# Improving a minibinder against dihydroneopterin aldolase, one mutant at a time

The target is dihydroneopterin aldolase from Alphaproteobacteria, an enzyme of folate biosynthesis; the sequence shown may be one domain of it.

Target sequence: MADLIIRLEELEITMFLGIHDFERARMQRVLVSAEITVTGTDWQAGRFFDYDRVAEFIRSFNGSRIDTQEELVSRIHAFVHGLDGVAHAAISSKKPDVYPDAKAVGVVLRG

The binder is a minibinder of 82 residues.

Starting design: LRRSIRKLERAFREGGAEAAEERIYEEYDEIDEAMNRAEPEIGAAAREAMVEFYQEYMRNGATPETDRKFREFIEALRRVAQ

The predicted pose of the binder on its target:
Amino acid sequence: MADLIIRLEELEITMFLGIHDFERARMQRVLVSAEITVTGTDWQAGRFFDYDRVAEFIRSFNGSRIDTQEELVSRIHAFVHGLDGVAHAAISSKKPDVYPDAKAVGVVLRG
Amino acid sequence: LRRSIRKLERAFREGGAEAAEERIYEEYDEIDEAMNRAEPEIGAAAREAMVEFYQEYMRNGATPETDRKFREFIEALRRVAQ
């Protein structure tokens, strides 16, 4: 039985994320990605995973404040697992503007 | 909320868009709660205006357009406070 993986790559939101003084003073660009494994019975039965719901939930963090990337990805991961047919999800966030000499600093939650 | 609006306006008057941006973080709990309690359309408009001010500042720094976005945010917050 085949599994379907839905990929949402680097959806950009603007929010306060982090606890360091420079992170508290201004919002940051945050790039959120998801890889969601949906069981074969959902797509094989003609039911499709509604990834728009995931994108809308991620966008709801625009203009919000969360202390850590771990908390952000945990809340998104929990939301995704509340949707029907989800077997596994990998949720990541990246802060691309923290270090001038690095592409980003981020976390991934898999499960 | 009205006290937070006065603090934001004072920060802008004294230090421009940069100071106003930093002050939003310190006033965020009150602003966020007020936007959440407002009628949905009014609260959402204020939150959008806040984000647009930040985005303009992050992209272009302190310019006449950034100042205009700040004033729009303040007007939206005043509607929340009504």

Everything below is computed, not measured: a model predicted each complex, and each verdict on binding reflects how it rated the interface.

The starting design met the target with helices 2 and 3. On helix 2, binder E21 formed a salt bridge (a contact between opposite charges) with target R26, and D29 formed one with target R65. Y25 and Y28 packed against target F16, in a loop. On helix 3, M50 and Y54 covered target M27, V51 met N62, Q55 hydrogen-bonded to T14, and the R47 side chain hydrogen-bonded to the backbone of G63.

Each mutant below was built on the current lead, the best design so far. Y28->F means that binder tyrosine 28 became phenylalanine.

## 1. Y28->F and Y57->L

In helix 2, Y28 packed against target F16, S64 and R65, and its side chain hydrogen-bonded to the backbone of G63. Y57, in helix 3, only grazed target R26.

This mutant far outperformed the starting design in silico and became the current lead. F28 kept all three packing contacts but lost the hydrogen bond, while L57 had no steady contact. Perhaps a purely nonpolar ring suited this spot better than one carrying a hydroxyl, though the two mutations were not separated.

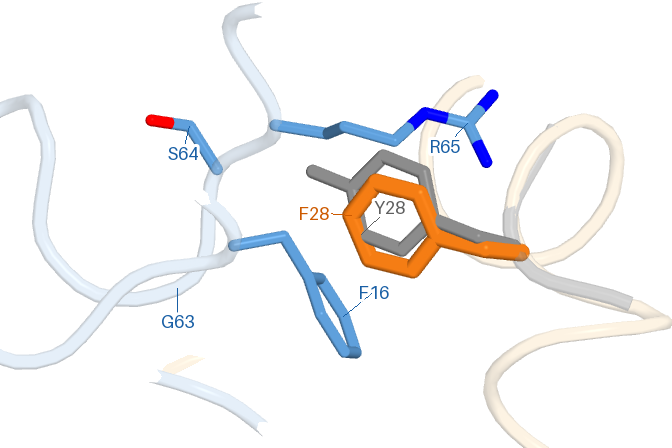
Y28->F beside target residues F16, G63, S64 and R65, with the old side chain in gray, the new one in orange and the target in blue. In every panel, a dashed line is a polar contact in that particular model; some don't hold up in repeat predictions, and the text doesn't count them.

## 2. R3->E and Y54->F

R3, in helix 1, touched nothing on the target. Y54, in helix 3, packed against target F16 and M27.

In silico, the mutant fell far short of the current lead, so neither mutation was kept. The binder shifted on the target. F54 held M27 but lost F16, and F28 let go of S64 and R65. Y25 moved from R24 to R26, and R59 gained a salt bridge with target E12. The contacts show a disturbed interface, but not which mutation disturbed it.

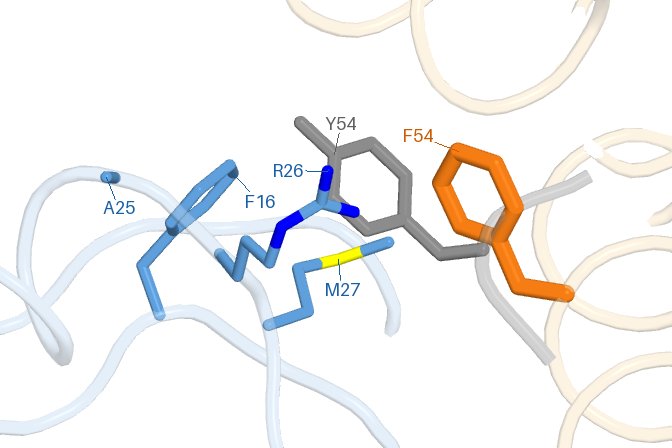
Y54->F beside target residues F16, A25, R26 and M27.

## 3. F28->D, D29->Q, V51->Y and M58->W

Two neighbors in helix 2 changed: F28, packed against target F16, S64 and R65, and D29, in a salt bridge with R65. In helix 3, V51 packed against T14 and N62, and M58 lightly touched T14, M27 and R29.

The current lead stayed in place, because this mutant underperformed it by a wide margin in silico. The model found no reliable placement for the binder, so there are no new contacts to read. One likely factor is charge: F28->D put an acid where a nonpolar ring had met F16, while D29->Q removed the acid facing R65.

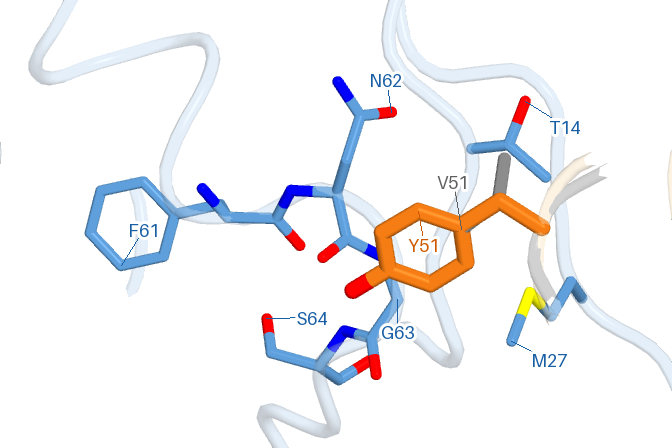
V51->Y, with the mutant laid onto the earlier design's pose, near target residues T14, M27, F61, N62, G63 and S64.

## 4. E21->G and Y54->F

By now E21, in helix 2, only brushed target A25 and R26, its original salt bridge gone. Y54 still packed against F16 and M27.

The mutant outperformed the current lead in silico and replaced it. F54 kept F16 and M27 and added R26, while G21 just touched A25. Nearby, E18 formed a salt bridge with R26, and Y25 gave up A25 but packed against R65 and hydrogen-bonded to it through its backbone. Y54->F had also been in the failed second mutant, so its effect seems to depend on its surroundings. Losing the bulk and charge of E21 may have helped E18 reach R26.

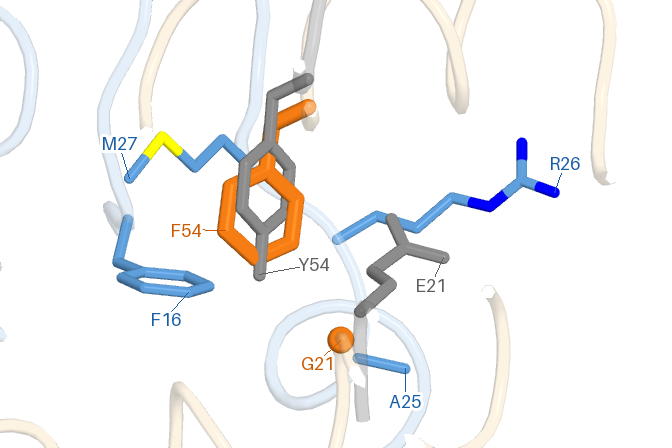
Y54->F and E21->G beside target residues F16, A25, R26 and M27.

## 5. E26->D and R47->K

E26, in helix 2, had no steady contact with the target. R47, in helix 3, packed against target G63, and its side chain hydrogen-bonded to the backbone there.

Measured against the current lead, the mutant far underperformed in silico and was dropped. K47 made no steady contact, and the binder shifted: R26 traded its salt bridge with E18 for one with E22, and Y25 lost R24 and its backbone hydrogen bond to R65. Lysine keeps the positive charge but has fewer groups for hydrogen bonding, so charge alone was probably not enough at 47.

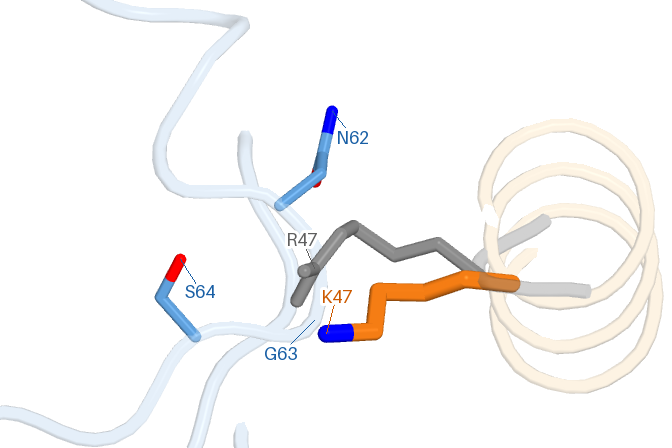
R47->K beside target residues N62, G63 and S64.

## 6. E18->K, I24->V, M50->K and G61->S

In helix 2, E18 held its salt bridge with target R26 and I24 packed against F16. M50, in helix 3, covered M27 and G63. G61, in a loop, slightly touched R26.

Predicted performance dropped far below that of the current lead, which was retained. No dependable pose emerged, so the contacts cannot apportion the blame. E18->K would set two positive charges against each other at R26, and that repulsion is a plausible contributor.

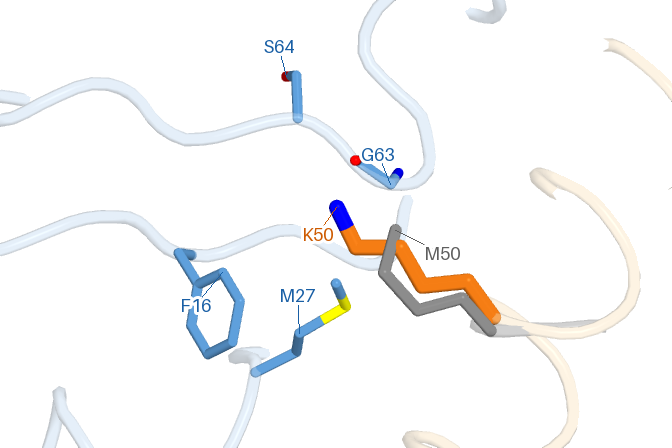
M50->K, with the mutant laid onto the earlier design's pose, near target residues F16, M27, G63 and S64.

## 7. G21->P, I24->E, F54->L and L57->V

G21 grazed target A25, and I24, also in helix 2, packed against F16. In helix 3, F54 packed against F16, R26 and M27. L57 now packed against R26 and hydrogen-bonded to it through its backbone.

Again the current lead held: this mutant far underperformed it in silico. The model could not place the binder with confidence. I24->E swapped a nonpolar side chain for a charged one against the F16 ring, a likely cost, but any of the four mutations could have contributed.

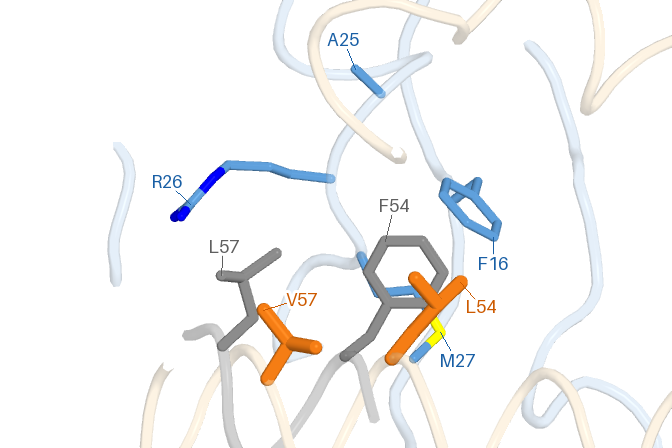
F54->L and L57->V beside target residues F16, A25, R26 and M27.

## 8. E18->H and L57->M

Both residues met target R26: E18 by a salt bridge from helix 2, L57 by packing and a backbone hydrogen bond from helix 3.

The result was a mutant that greatly underperformed the current lead in silico, and neither mutation was carried forward. H18 and M57 both lost steady contact with the target. Elsewhere, Y25 lost its backbone hydrogen bond to R65, F54 its packing on R26, and M58 its packing on Q28. Histidine does not supply the negative charge that had paired with R26, which may explain part of the loss.

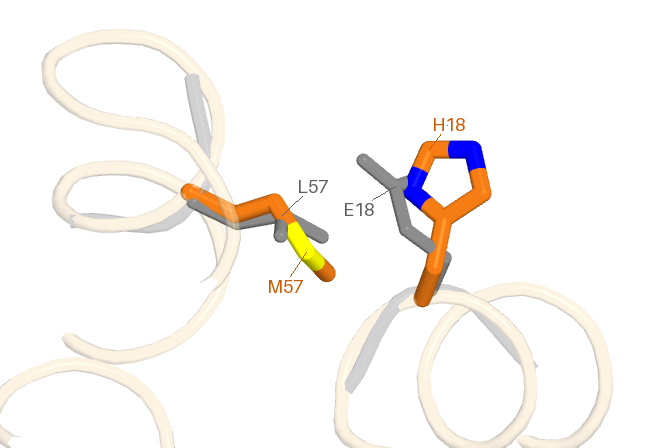
E18->H and L57->M, with the old binder laid onto the new pose and no target residue close enough to be drawn.

## 9. E18->D, E39->D, E48->R and T66->S

Of these four, only E18 met the target, through its salt bridge with R26. E39 (in a loop), E48 (helix 3) and T66 (helix 4) had no steady contact.

In silico, this mutant outperformed the current lead, and all four mutations were carried forward. D18 kept the salt bridge, and the other three still touched nothing. Aspartate has the same charge as glutamate, which fits the surviving contact, but the contacts do not explain the gain.

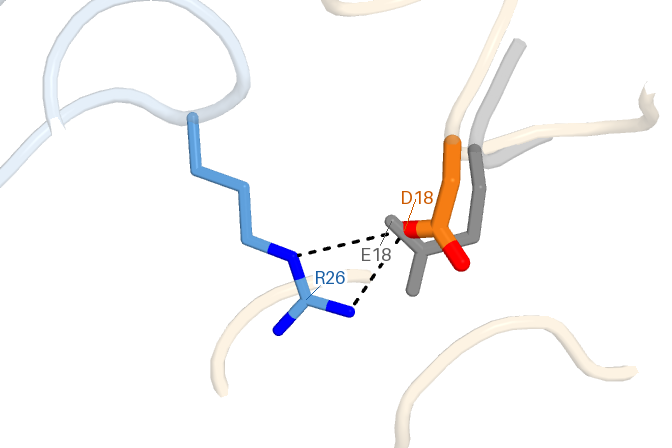
E18->D beside target residue R26.

## 10. G21->R, Y25->E, F28->E and M58->Y

In helix 2, G21 lightly touched target F16, R24 and A25. Y25 packed against F16, R24 and R65, with a backbone hydrogen bond to R65, and F28 packed against F16, S64 and R65. In helix 3, M58 lay against Q28 and R29.

The mutant far underperformed in silico, leaving the current lead unchanged. No trustworthy pose came out of the prediction. Y25->E and F28->E replaced two aromatic rings near F16 with charged chains, which probably weakened the nonpolar contact there.

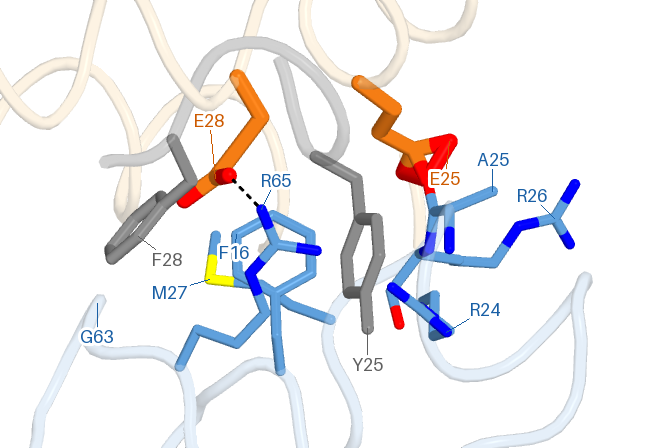
Y25->E and F28->E near target residues F16, R24, A25, R26, M27, G63 and R65.

## 11. E22->Q and F54->L

E22, in helix 2, packed against target A25. F54, in helix 3, packed against F16, R26 and M27.

Far behind the current lead in silico, this mutant was set aside. L54 kept only M27, and Q22 merely skimmed R26. The pose shifted, costing D18 its salt bridge with R26 and I24 its contact with F16, while Y25 and F28 moved onto M27. Leucine is smaller than phenylalanine and not aromatic, so it may have filled the space near F16 poorly, although E22->Q could have played a part.

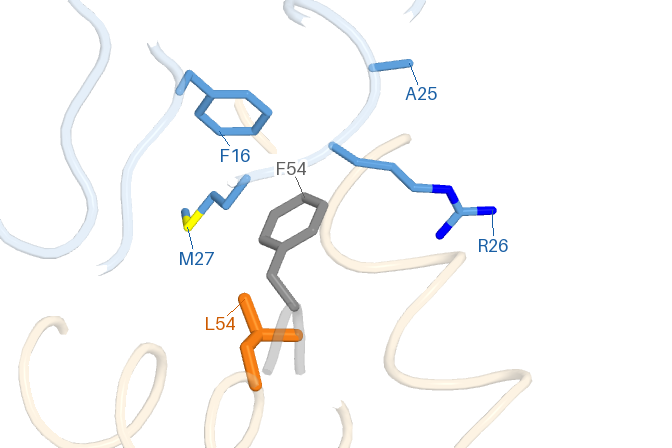
F54->L beside target residues F16, A25, R26 and M27.

## 12. Y25->I and F28->L

Both helix 2 residues packed against target F16 and R65. Y25 also met R24 and hydrogen-bonded to R65 through its backbone, and F28 also met S64.

These mutations stayed out of the current lead, which the mutant far underperformed in silico. The model gave no firm pose. Both replacements are nonpolar but lack a ring, so greasiness alone may not be enough beside F16.

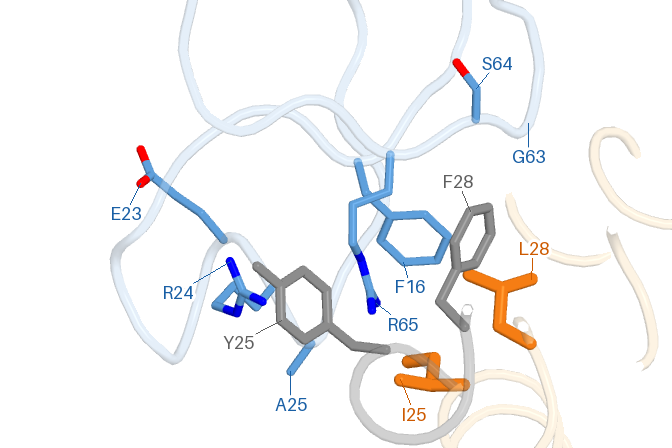
Y25->I and F28->L near target residues F16, E23, R24, A25, G63, S64 and R65.

## 13. Y25->V and F28->Y

The same two positions changed, with the same starting contacts: Y25 on target F16, R24 and R65, and F28 on F16, S64 and R65.

Compared with the current lead, the mutant performed far worse in silico, and the lead stood. Y28 packed against F16 and R65, and its side chain hydrogen-bonded to the backbone of G63 and R65. V25 kept F16 but lost R24 and R65, and D18 lost its salt bridge with R26. Valine is smaller than tyrosine, which may account for its lost reach; the added hydrogen bonds did not make up the difference.

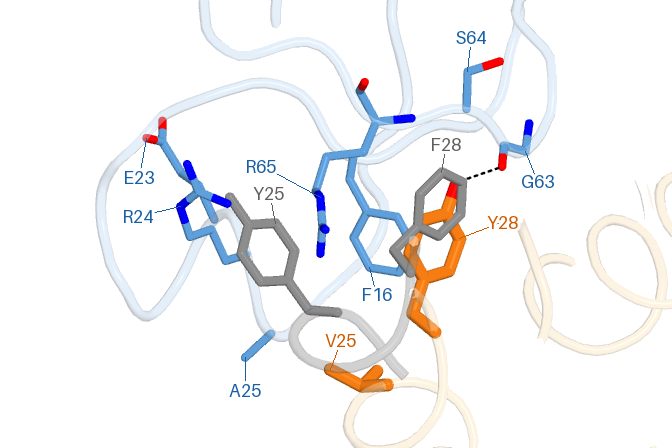
F28->Y and Y25->V near target residues F16, E23, R24, A25, G63, S64 and R65.

## 14. F28->W and R47->H

F28 packed against target F16, S64 and R65 from helix 2. From helix 3, R47 packed against G63 and hydrogen-bonded to its backbone.

Neither mutation was kept, as the mutant far underperformed the current lead in silico. W28 held F16 but exchanged S64 and R65 for M27, and H47 only skirted N62 and G63. The binder shifted, and D18 lost its salt bridge with R26. Tryptophan is aromatic but larger, so it may have been too bulky for this site; the loss at 47 could matter as much.

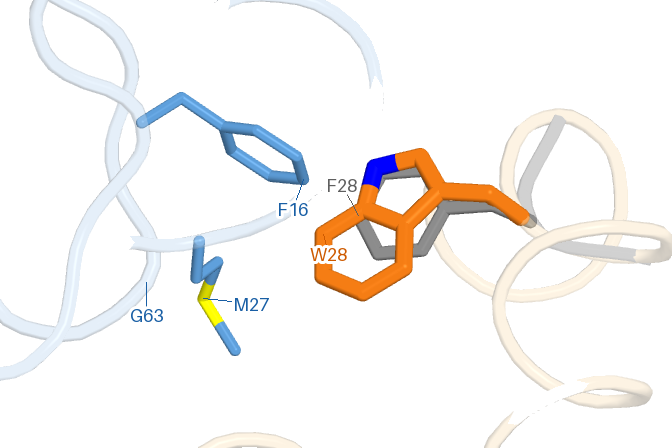
F28->W, with the old binder laid onto the new pose, near target residues F16, M27 and G63.

## 15. G21->Y and Q55->S

G21, in helix 2, brushed target F16, R24 and A25. Q55, in helix 3, packed against T14 and hydrogen-bonded to it.

The current lead was kept, since the mutant underperformed it heavily in silico. The binder's placement was too uncertain to read contacts from. G21->Y put a large side chain where there had been almost none, so crowding is a reasonable guess, but the shorter side chain at 55 may also have cost the T14 contact.

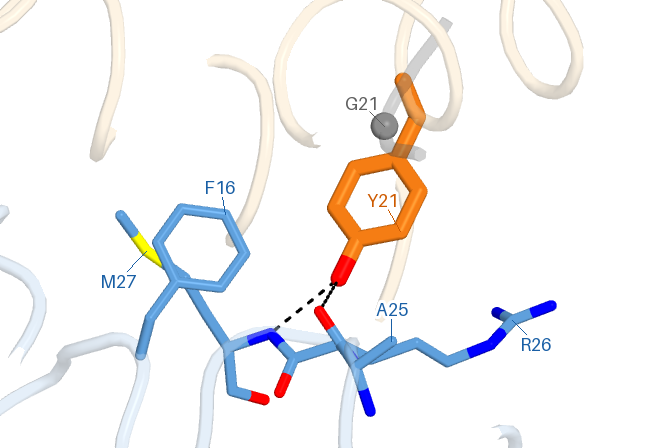
G21->Y beside target residues F16, A25, R26 and M27.

## 16. E22->T and L57->M

E22 packed against target A25 from helix 2. L57, in helix 3, packed against R26 and hydrogen-bonded to it through its backbone.

The mutant performed on a par with the current lead in silico, so the lead was not replaced. M57 reproduced both R26 contacts, and T22 lightly touched R24 and A25. Leucine and methionine are both nonpolar and similar in size, which fits the unchanged contacts.

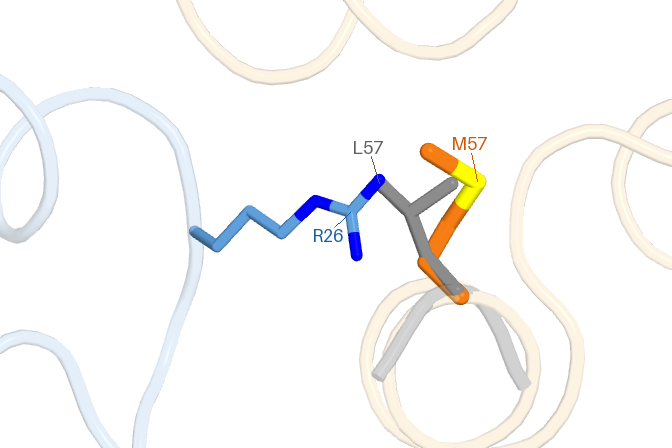
L57->M beside target residue R26.

## 17. D29->S and M50->F

D29, in helix 2, formed a salt bridge with target R65. M50, in helix 3, packed against M27 and G63.

In silico, the mutant far underperformed the current lead and was not adopted. F50 kept both of M50's contacts, and S29 hydrogen-bonded to R65. However, E22 lost A25, I24 lost F16, and Y25 lost its backbone hydrogen bond to R65. Serine is uncharged, so giving up the charge pairing with R65 may have weakened this edge, though M50->F cannot be ruled out.

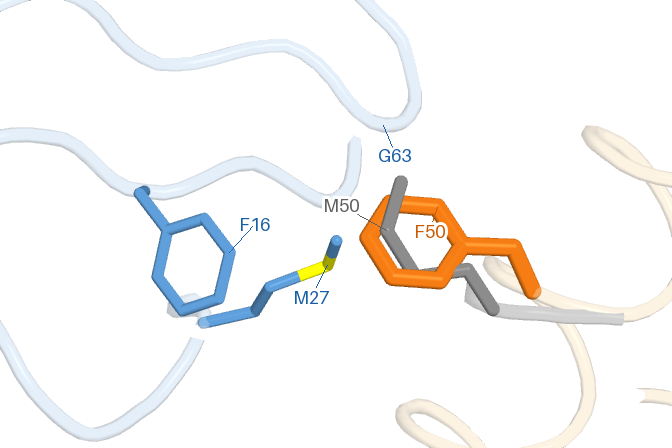
M50->F beside target residues F16, M27 and G63.

## The best design

The overall best was the ninth mutant, which far outperformed the starting design in silico. It carries Y28->F, Y57->L, E21->G, Y54->F, E18->D, E39->D, E48->R and T66->S.

Final design: LRRSIRKLERAFREGGADAAGERIYEEFDEIDEAMNRADPEIGAAARRAMVEFFQELMRNGATPESDRKFREFIEALRRVAQ

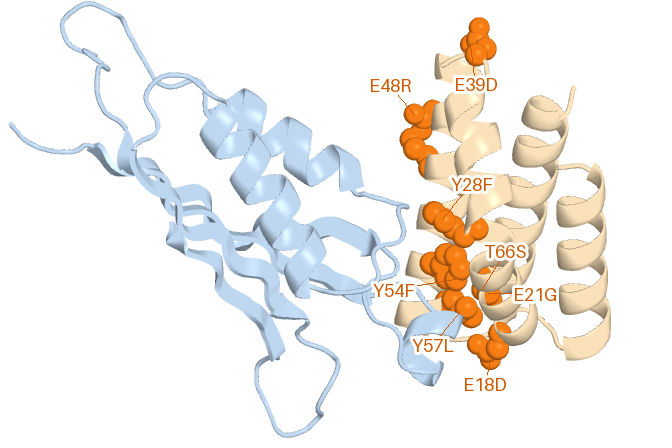
The whole final complex, with the target in pale blue, the binder in pale orange and the side chains that differ from the start as orange spheres.

## What this target wants from a binder

The predictions favor aromatic side chains around target F16. Phenylalanine at binder positions 28 and 54 and tyrosine at 25 carried this region. Acidic, smaller nonpolar and bulkier replacements at 28 all appeared in mutants that did far worse, as did leucine at 54, but always alongside other mutations. I24 supported the same patch, and neither valine nor glutamate there came with a gain.

They also favor acids facing the target's arginines: aspartate or glutamate at 18 for R26, and aspartate at 29 for R65. Lysine or histidine at 18, and glutamine or serine at 29, appeared only in failing combinations.

On helix 3, arginine at 47 looked best for G63. Lysine failed there beside a mutation that touched nothing, which makes this one of the clearer lessons. M50 covered M27 and G63, while V51 and Q55 reached T14; the replacements tried at these positions never helped, though none was tried alone. Position 57 accepted leucine or methionine in the right background, and 22 tolerated threonine.

The main things to avoid, as the predictions have it, are charge within the F16 patch, positive charge facing R26, and bulk at position 21, where glycine served best. Y54->F adds a caution: it appeared in one far worse mutant and one better one, so a mutation is best judged together with its neighbors.